Q: The target is a bacterial HypC/HybG/HupF family hydrogenase formation chaperone: MCLTIPKKVIEIRGGGIVVAEDIRGDRQEFKTIVQLEIGDYVATQQNMVIQKMEKEEAEEIFDMINSKGDF

The starting nanobody, numbered sequentially, is: QVQLVESGGGLVQAGGSLRLSCAASGFTVRDRDAGWYRQAPGKEREFVAAIDNEGGNTYYADSVKGRFTISRDNAKNTVYLQMNSLKPEDTAVYYCAVPDDDPDNRYVVTLYWGQGTQVTVSS

The two are predicted to dock like this:
Amino acid sequence: MCLTIPKKVIEIRGGGIVVAEDIRGDRQEFKTIVQLEIGDYVATQQNMVIQKMEKEEAEEIFDMINSKGDF
Amino acid sequence: QVQLVESGGGLVQAGGSLRLSCAASGFTVRDRDAGWYRQAPGKEREFVAAIDNEGGNTYYADSVKGRFTISRDNAKNTVYLQMNSLKPEDTAVYYCAVPDDDPDNRYVVTLYWGQGTQVTVSS
Repeated sequence: MCLTIPKKVIEIRGGGIVVAEDIRGDRQEFKTIVQLEIGDYVATQQNMVIQKMEKEEAEEIFDMINSKGDF
Repeated sequence: QVQLVESGGGLVQAGGSLRLSCAASGFTVRDRDAGWYRQAPGKEREFVAAIDNEGGNTYYADSVKGRFTISRDNAKNTVYLQMNSLKPEDTAVYYCAVPDDDPDNRYVVTLYWGQGTQVTVSS
């Protein structure tokens, strides 16, 4: 099972376009056919949002990655 | 007025094929991303396939990849889902959806939905 790295929606631009930020802070535009609002976590394929992720699940993934790199 | 009407559902034996159509009015399908979702009884709606508005890039749920094909015909203002090698677990109401393209809405992405078309795959 592949663990999908979540991205966080930080801006909605209209027209089905959002900006999402990965765990590194890099921002990218994505198209979406998923209902979204700012603050949602998402999984993407290429330049499209394909799925909304549960906030708690996404935050656990971020925490796991950050704690692994602490040392 | 934006309207989406799905058709092409029905009863089919496992291994069979169906082609769903989503006829659009009130907007041009060329200008929008579009997708198909499905909902089986007692389950959450799930993503099936999407097609983007520019180059026709396509995206699929793992469960349908290699069996389903999304496409569109801009002359007919219609989005299609070709479903091959159907399985009983594909039984669901299939909905097409497009995003609301309101350029002034900077807070939420919302979708327009069709009414759905039933697909039933018997074993």

A: Nothing here comes from an assay; all structures and effects on binding are predictions.

Q: The first round is G35K/D52S/N105D. Binder G35 grazes target I33, D52 grazes target K31 and M48, and N105 target I12 and G14. How does the variant compare with the starting sequence?

A: Its predicted affinity falls short. No reliable pose emerges, so the cause is unclear, and the start remains the parent sequence.

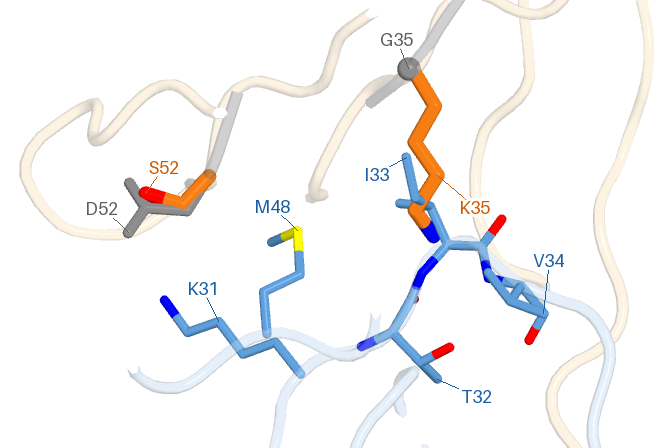
G35K and D52S are overlaid on the parent pose near target K31, I33 and M48, with old side chains gray, new ones orange and target residues blue. Throughout, dashed lines are the polar contacts of just the one model drawn; the discussion ignores those that don't recur across predictions.

Q: Binder D102, in CDR3, brushes target G14 and G15. Is D102M a stronger or weaker binder than the parent sequence?

A: Neither, it is predicted to be about on par, and is not kept. Its pose is uncertain, but the acid seems dispensable.

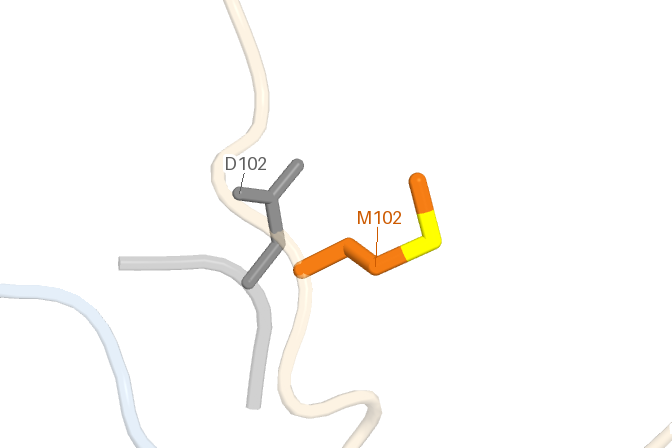
D102M is shown, with no target residue near enough to draw.

Q: For G35L/P99G/L111I, which way does binding move? Besides G35, this replaces P99, which rests on target G16 and I33, and L111, which lies along target I33, V34 and Q35.

A: Downward: predicted binding deteriorates, with no dependable pose. Glycine may loosen CDR3, or leucine may crowd target I33, but the effects cannot be separated.

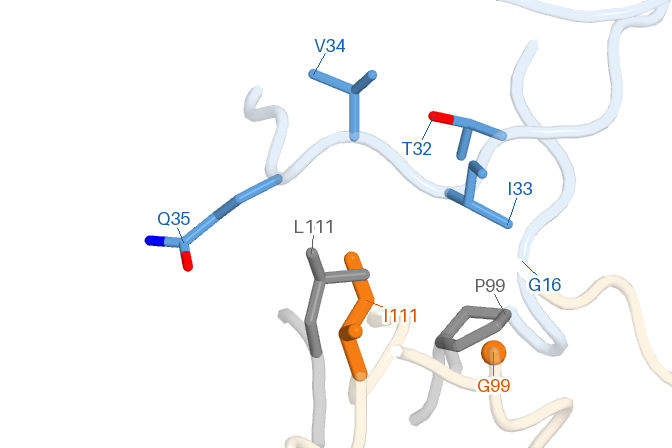
L111I and P99G are overlaid on the parent pose near target G16, I33 and Q35.

Q: In CDR2, A50 touches target I33 and N53 hydrogen-bonds to target K31. Is A50N/N53W a weaker or stronger partner?

A: Weaker, the prediction suggests. The pose is unresolved, though a polar amide beside isoleucine or a bulky tryptophan beside lysine could each be costly.

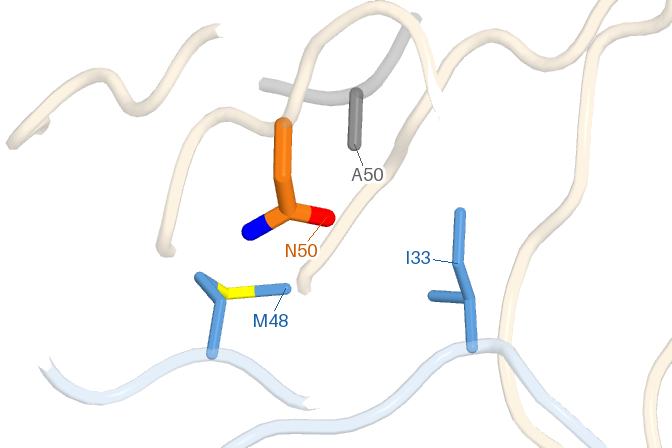
A50N is shown with target I33 and M48.

Q: Binder D33, in CDR1, sits against target K31 and M48, which binder D52 only just reaches. If I introduce D33N/D52E, does binding go down?

A: No, it is predicted to go up, and this becomes the parent sequence. N33 keeps those contacts and hydrogen-bonds to the backbone of target G16 and T32. E52 lies against target K31 in a salt bridge, while binder Y59 loses its hydrogen bond to target N47. Asparagine can donate hydrogen bonds that aspartate cannot, and glutamate reaches farther, so either mutation may contribute.

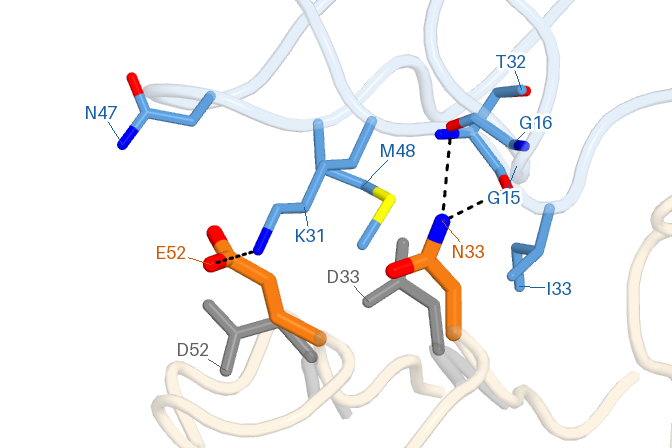
D33N and D52E are shown with target G16, K31, T32 and M48.

Q: Next is Y59H/Y107F/L111I. Y59 covers target Q45, Q46 and M48, Y107 shares a backbone hydrogen bond with target I38, and L111 lines target I33 to Q35. How does it compare with the new parent sequence?

A: It matches closely in predicted affinity and is not adopted. H59 retains target Q46 and M48, I111 keeps leucine's contacts, and F107 loses the backbone bond. A new hydrogen bond from binder E52 to target N47 may offset the losses.

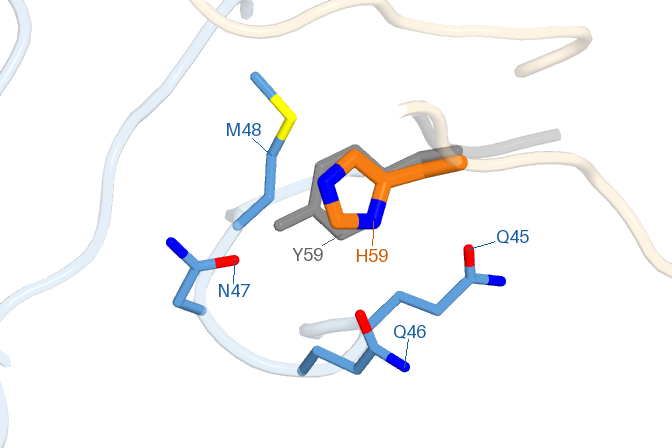
Y59H is shown with target Q45, Q46 and M48.

Q: Is Y59I/P99Y/R106M stronger or weaker? Y59 and P99 lean on target M48 and I33 respectively, while R106 skims target I12, R13 and I38.

A: Weaker, as modelled, with no trustworthy pose. Tyrosine may be too large for proline's place, though the other mutations could also be responsible.

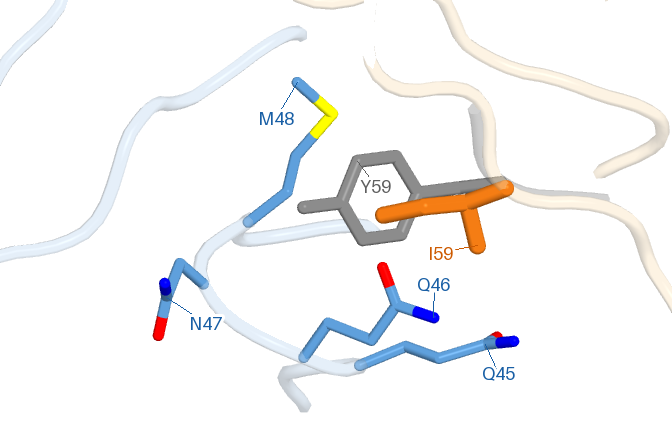
Y59I is shown with target Q45, Q46 and M48.

Q: Binder N33 bonds to the backbone of target G16 and T32. Which way does N33M move binding?

A: Downward: computed binding worsens. Methionine contacts target G16, K31, T32, I33 and M48 but makes neither hydrogen bond. This suggests that polar pairing matters more here than broad packing.

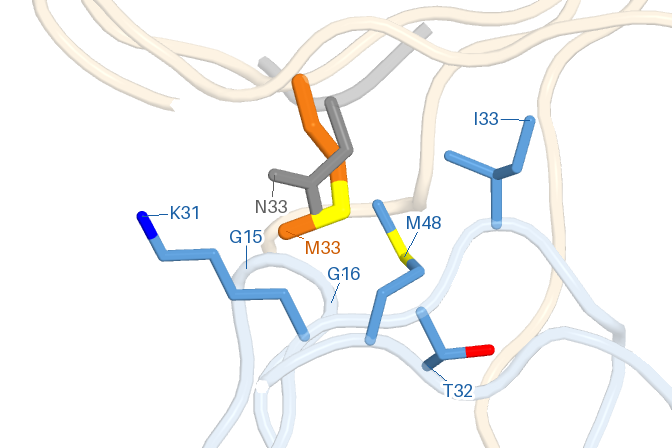
N33M is shown with target G16, K31, T32 and I33.

Q: Y59T removes the ring lying on target Q45, Q46 and M48. Is it a weaker or stronger partner?

A: Weaker, it appears from the prediction. No clear pose results, but threonine is probably too short to cover that surface.

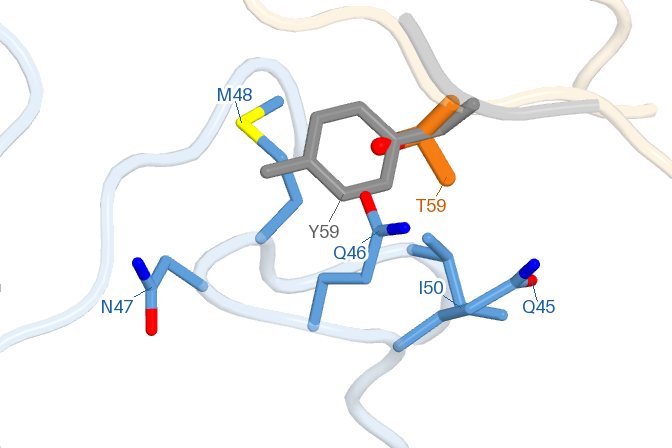
Y59T is shown with target Q45, Q46, M48 and I50.

Q: So if I introduce Y59F/L111Y, changing that same ring and the leucine along target I33 to Q35, does binding go down?

A: Yes, it is predicted to drop, and the pose is uncertain. Position 59 stays aromatic, so bulk at 111 is a plausible cause, but so is the hydroxyl lost from Y59.

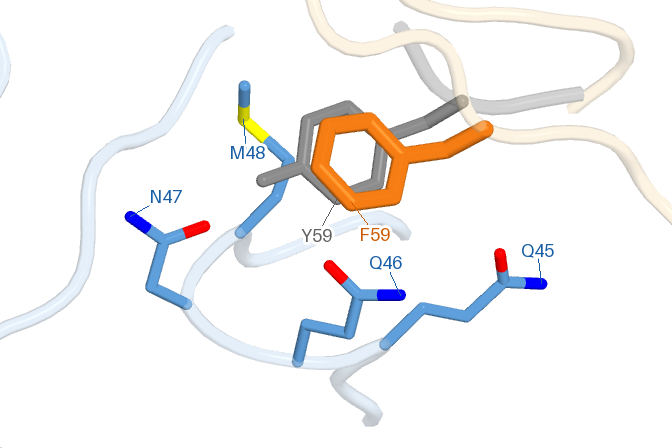
Y59F is shown with target Q45, N47 and M48.

Q: Binder A34 grazes target I33, against which P99 and L111 both rest. How does A34S/P99K/L111I compare with the parent sequence?

A: It falls far short in predicted affinity and cannot be placed reliably. L111I also occurs in a neutral round, so suspicion leans toward the others, perhaps the lysine bringing positive charge near target K31.

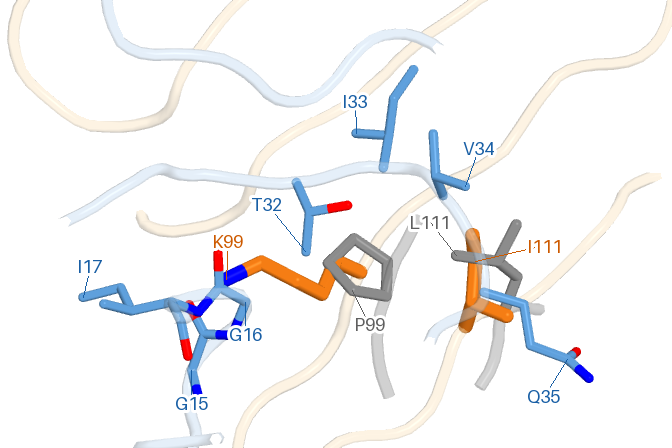
L111I and P99K are overlaid on the parent pose near target G16, I33 and Q35.

Q: Binder N53 hydrogen-bonds to target K31. Is N53T stronger or weaker?

A: Weaker, by prediction. Threonine keeps that bond, so the contacts do not explain the loss.

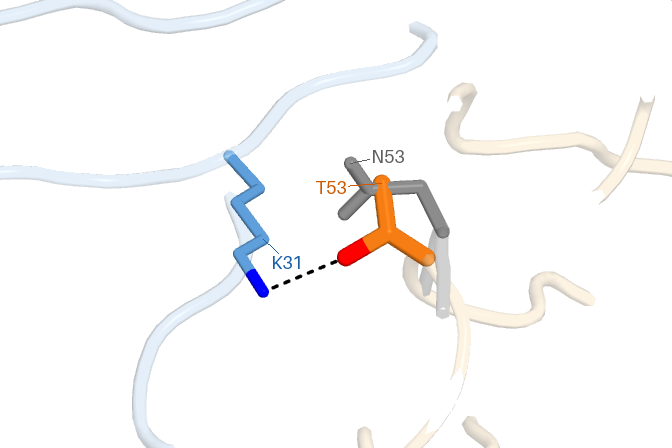
N53T is shown with target K31.

Q: Y59D/L111V shortens the side chains lying on target Q45, Q46 and M48 and on target I33 to Q35. Which way does binding move?

A: Sharply downward in the prediction, without a credible pose. Both patches may lose packing, and a charge beside target M48 would be costly to bury.

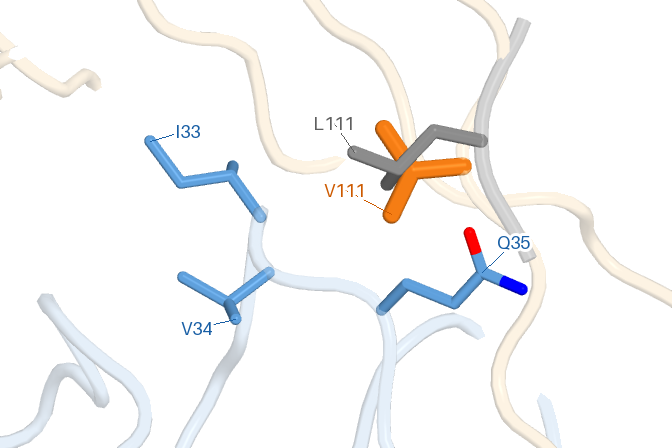
L111V is shown with target I33, V34 and Q35.

Q: Binder Y107 pairs backbone to backbone with target I38. Is Y107M a weaker or stronger partner?

A: Apparently neither, as modelled, so the parent sequence stays. Methionine preserves the backbone bond, suggesting that the ring adds little.

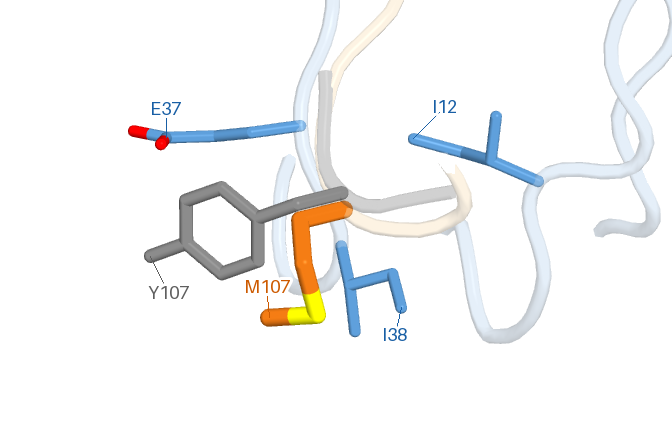
Y107M is shown with target I12, E37 and I38.

Q: N33 bonds to target G16 and T32, P99 touches target G16 and I33, and Y107 pairs with target I38. If I introduce N33D/P99R/Y107Q, does binding go down?

A: Yes, predicted binding drops. D33 trades its backbone bonds for a salt bridge with target K31. R99 bonds to the backbone of target G15 and T32 but sits near the like charge of that lysine. Q107 loses its backbone bond, and binder V109 and L111 lose packing on target L36 and Q35 respectively. Repulsion and lost contacts may outweigh the gains.

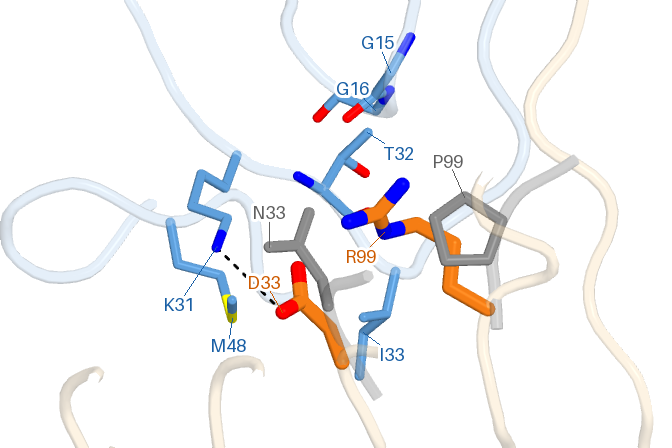
N33D and P99R are shown with target G15, K31 and T32.

Q: How does N53Q, lengthening the amide bonded to target K31, compare with the parent sequence?

A: Predicted affinity matches closely, and the mutation is not kept. Glutamine rests against target K31 without the hydrogen bond, so that bond seems inessential.

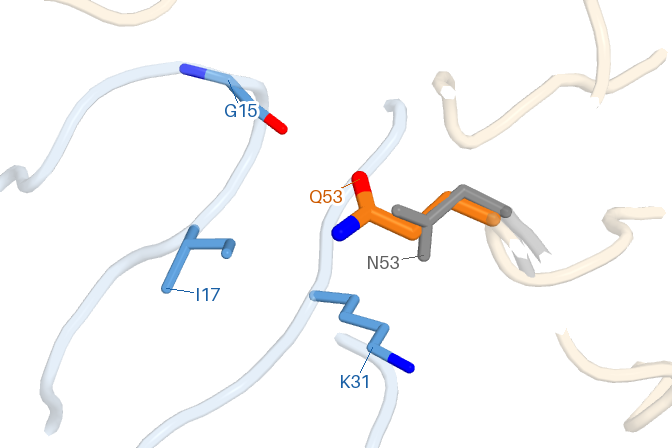
N53Q is shown with target G15, I17 and K31.

Q: L111T replaces the leucine along target I33, V34 and Q35. Is it stronger or weaker?

A: Much stronger, by prediction, and it becomes the parent sequence. Threonine still touches target I33 and hydrogen-bonds to the backbone of target I33 and Q35. Its hydroxyl probably satisfies backbone groups that leucine can only cover. Elsewhere, binder Y37 gains contact with target V34, binder V109 loses packing on target L36, and binder E44 nears the like-charged target E54.

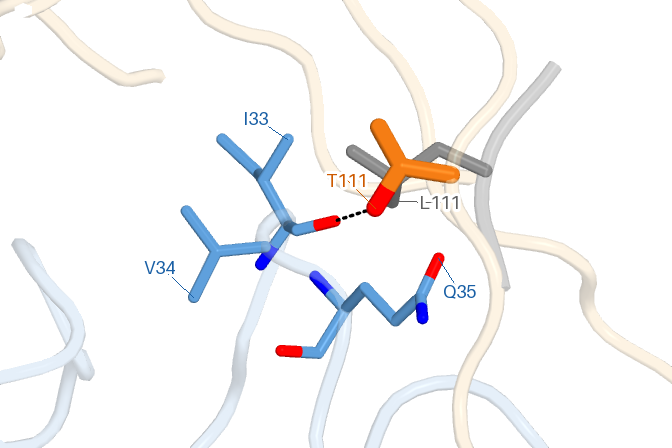
L111T is shown with target I33, V34 and Q35.

Q: Is N105A/Y107E/T110Y a weaker or stronger partner? The old contacts are all light: N105 with target I12 and G14, Y107 now with target I12, E37 and I38, and T110 with target Q35.

A: Stronger, the prediction suggests, and all three mutations are carried forward. Y110 lies against target Q35, while A105 and E107 stay peripheral. Binder V108 gains packing on target Q35 and E37, and T111 shifts its packing from target I33 to Q35. A snugger fit around that glutamine may explain the gain, though no mutation is tested alone.

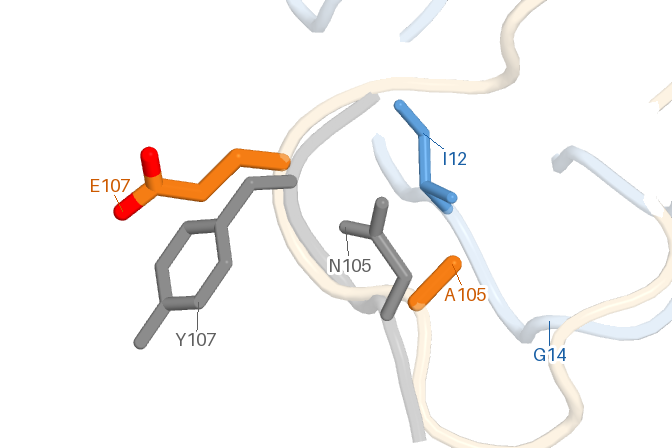
Y107E and N105A are shown with target I12 and G14.

Q: Binder G35 grazes target I33, and A105 skims target I12 to G14. If I introduce G35Y/A105L, does binding go down?

A: Yes, predicted binding drops steeply, with no reliable pose. Every variant enlarging G35 fares worse, hinting at little room there, although each carries other mutations.

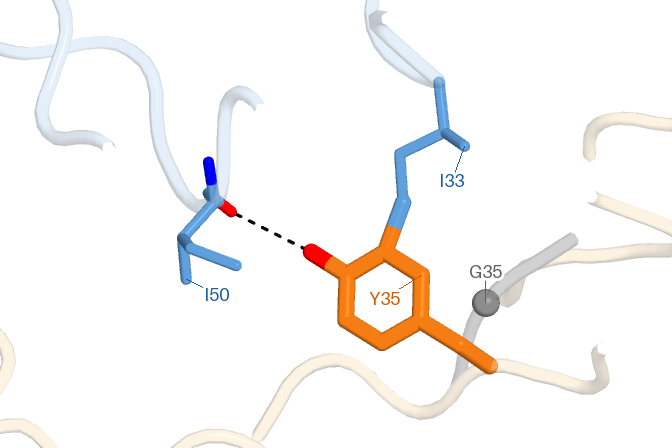
G35Y is shown with target I33 and I50.

Q: Which design is best overall?

A: The one carrying D33N/D52E/N105A/Y107E/T110Y/L111T. Its interface is confidently modelled, and it is predicted to bind far better than the start: QVQLVESGGGLVQAGGSLRLSCAASGFTVRDRNAGWYRQAPGKEREFVAAIENEGGNTYYADSVKGRFTISRDNAKNTVYLQMNSLKPEDTAVYYCAVPDDDPDAREVVYTYWGQGTQVTVSS

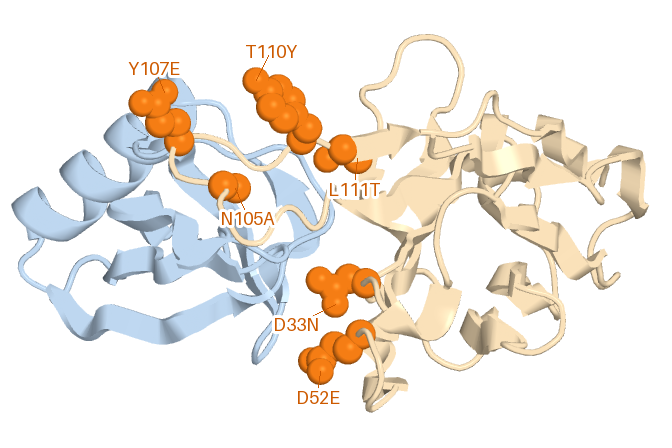
The final complex shows the target in pale blue, the binder in pale orange and side chains that differ from the start as orange spheres.

Q: What does this target want from a binder?

A: The predictions favor small polar side chains that hydrogen-bond to the target's T32 to Q35 backbone: asparagine at binder 33 and, most clearly, threonine at 111. They also favor a design in which E52 pairs with target K31, Y59 covers target Q45 and M48, and V108 and Y110 flank target Q35. Binder V109 pairs with the backbone of target L36, P99 rests on target T32 and I33, and framework Y37 and F47 engage target I50.

They disfavor methionine at binder 33 and threonine at 53 or 59. Less certainly, since these mutations come in groups, they argue against enlarging G35, replacing P99 or putting an acid at 59. Binder positions 102 and 107 appear more forgiving.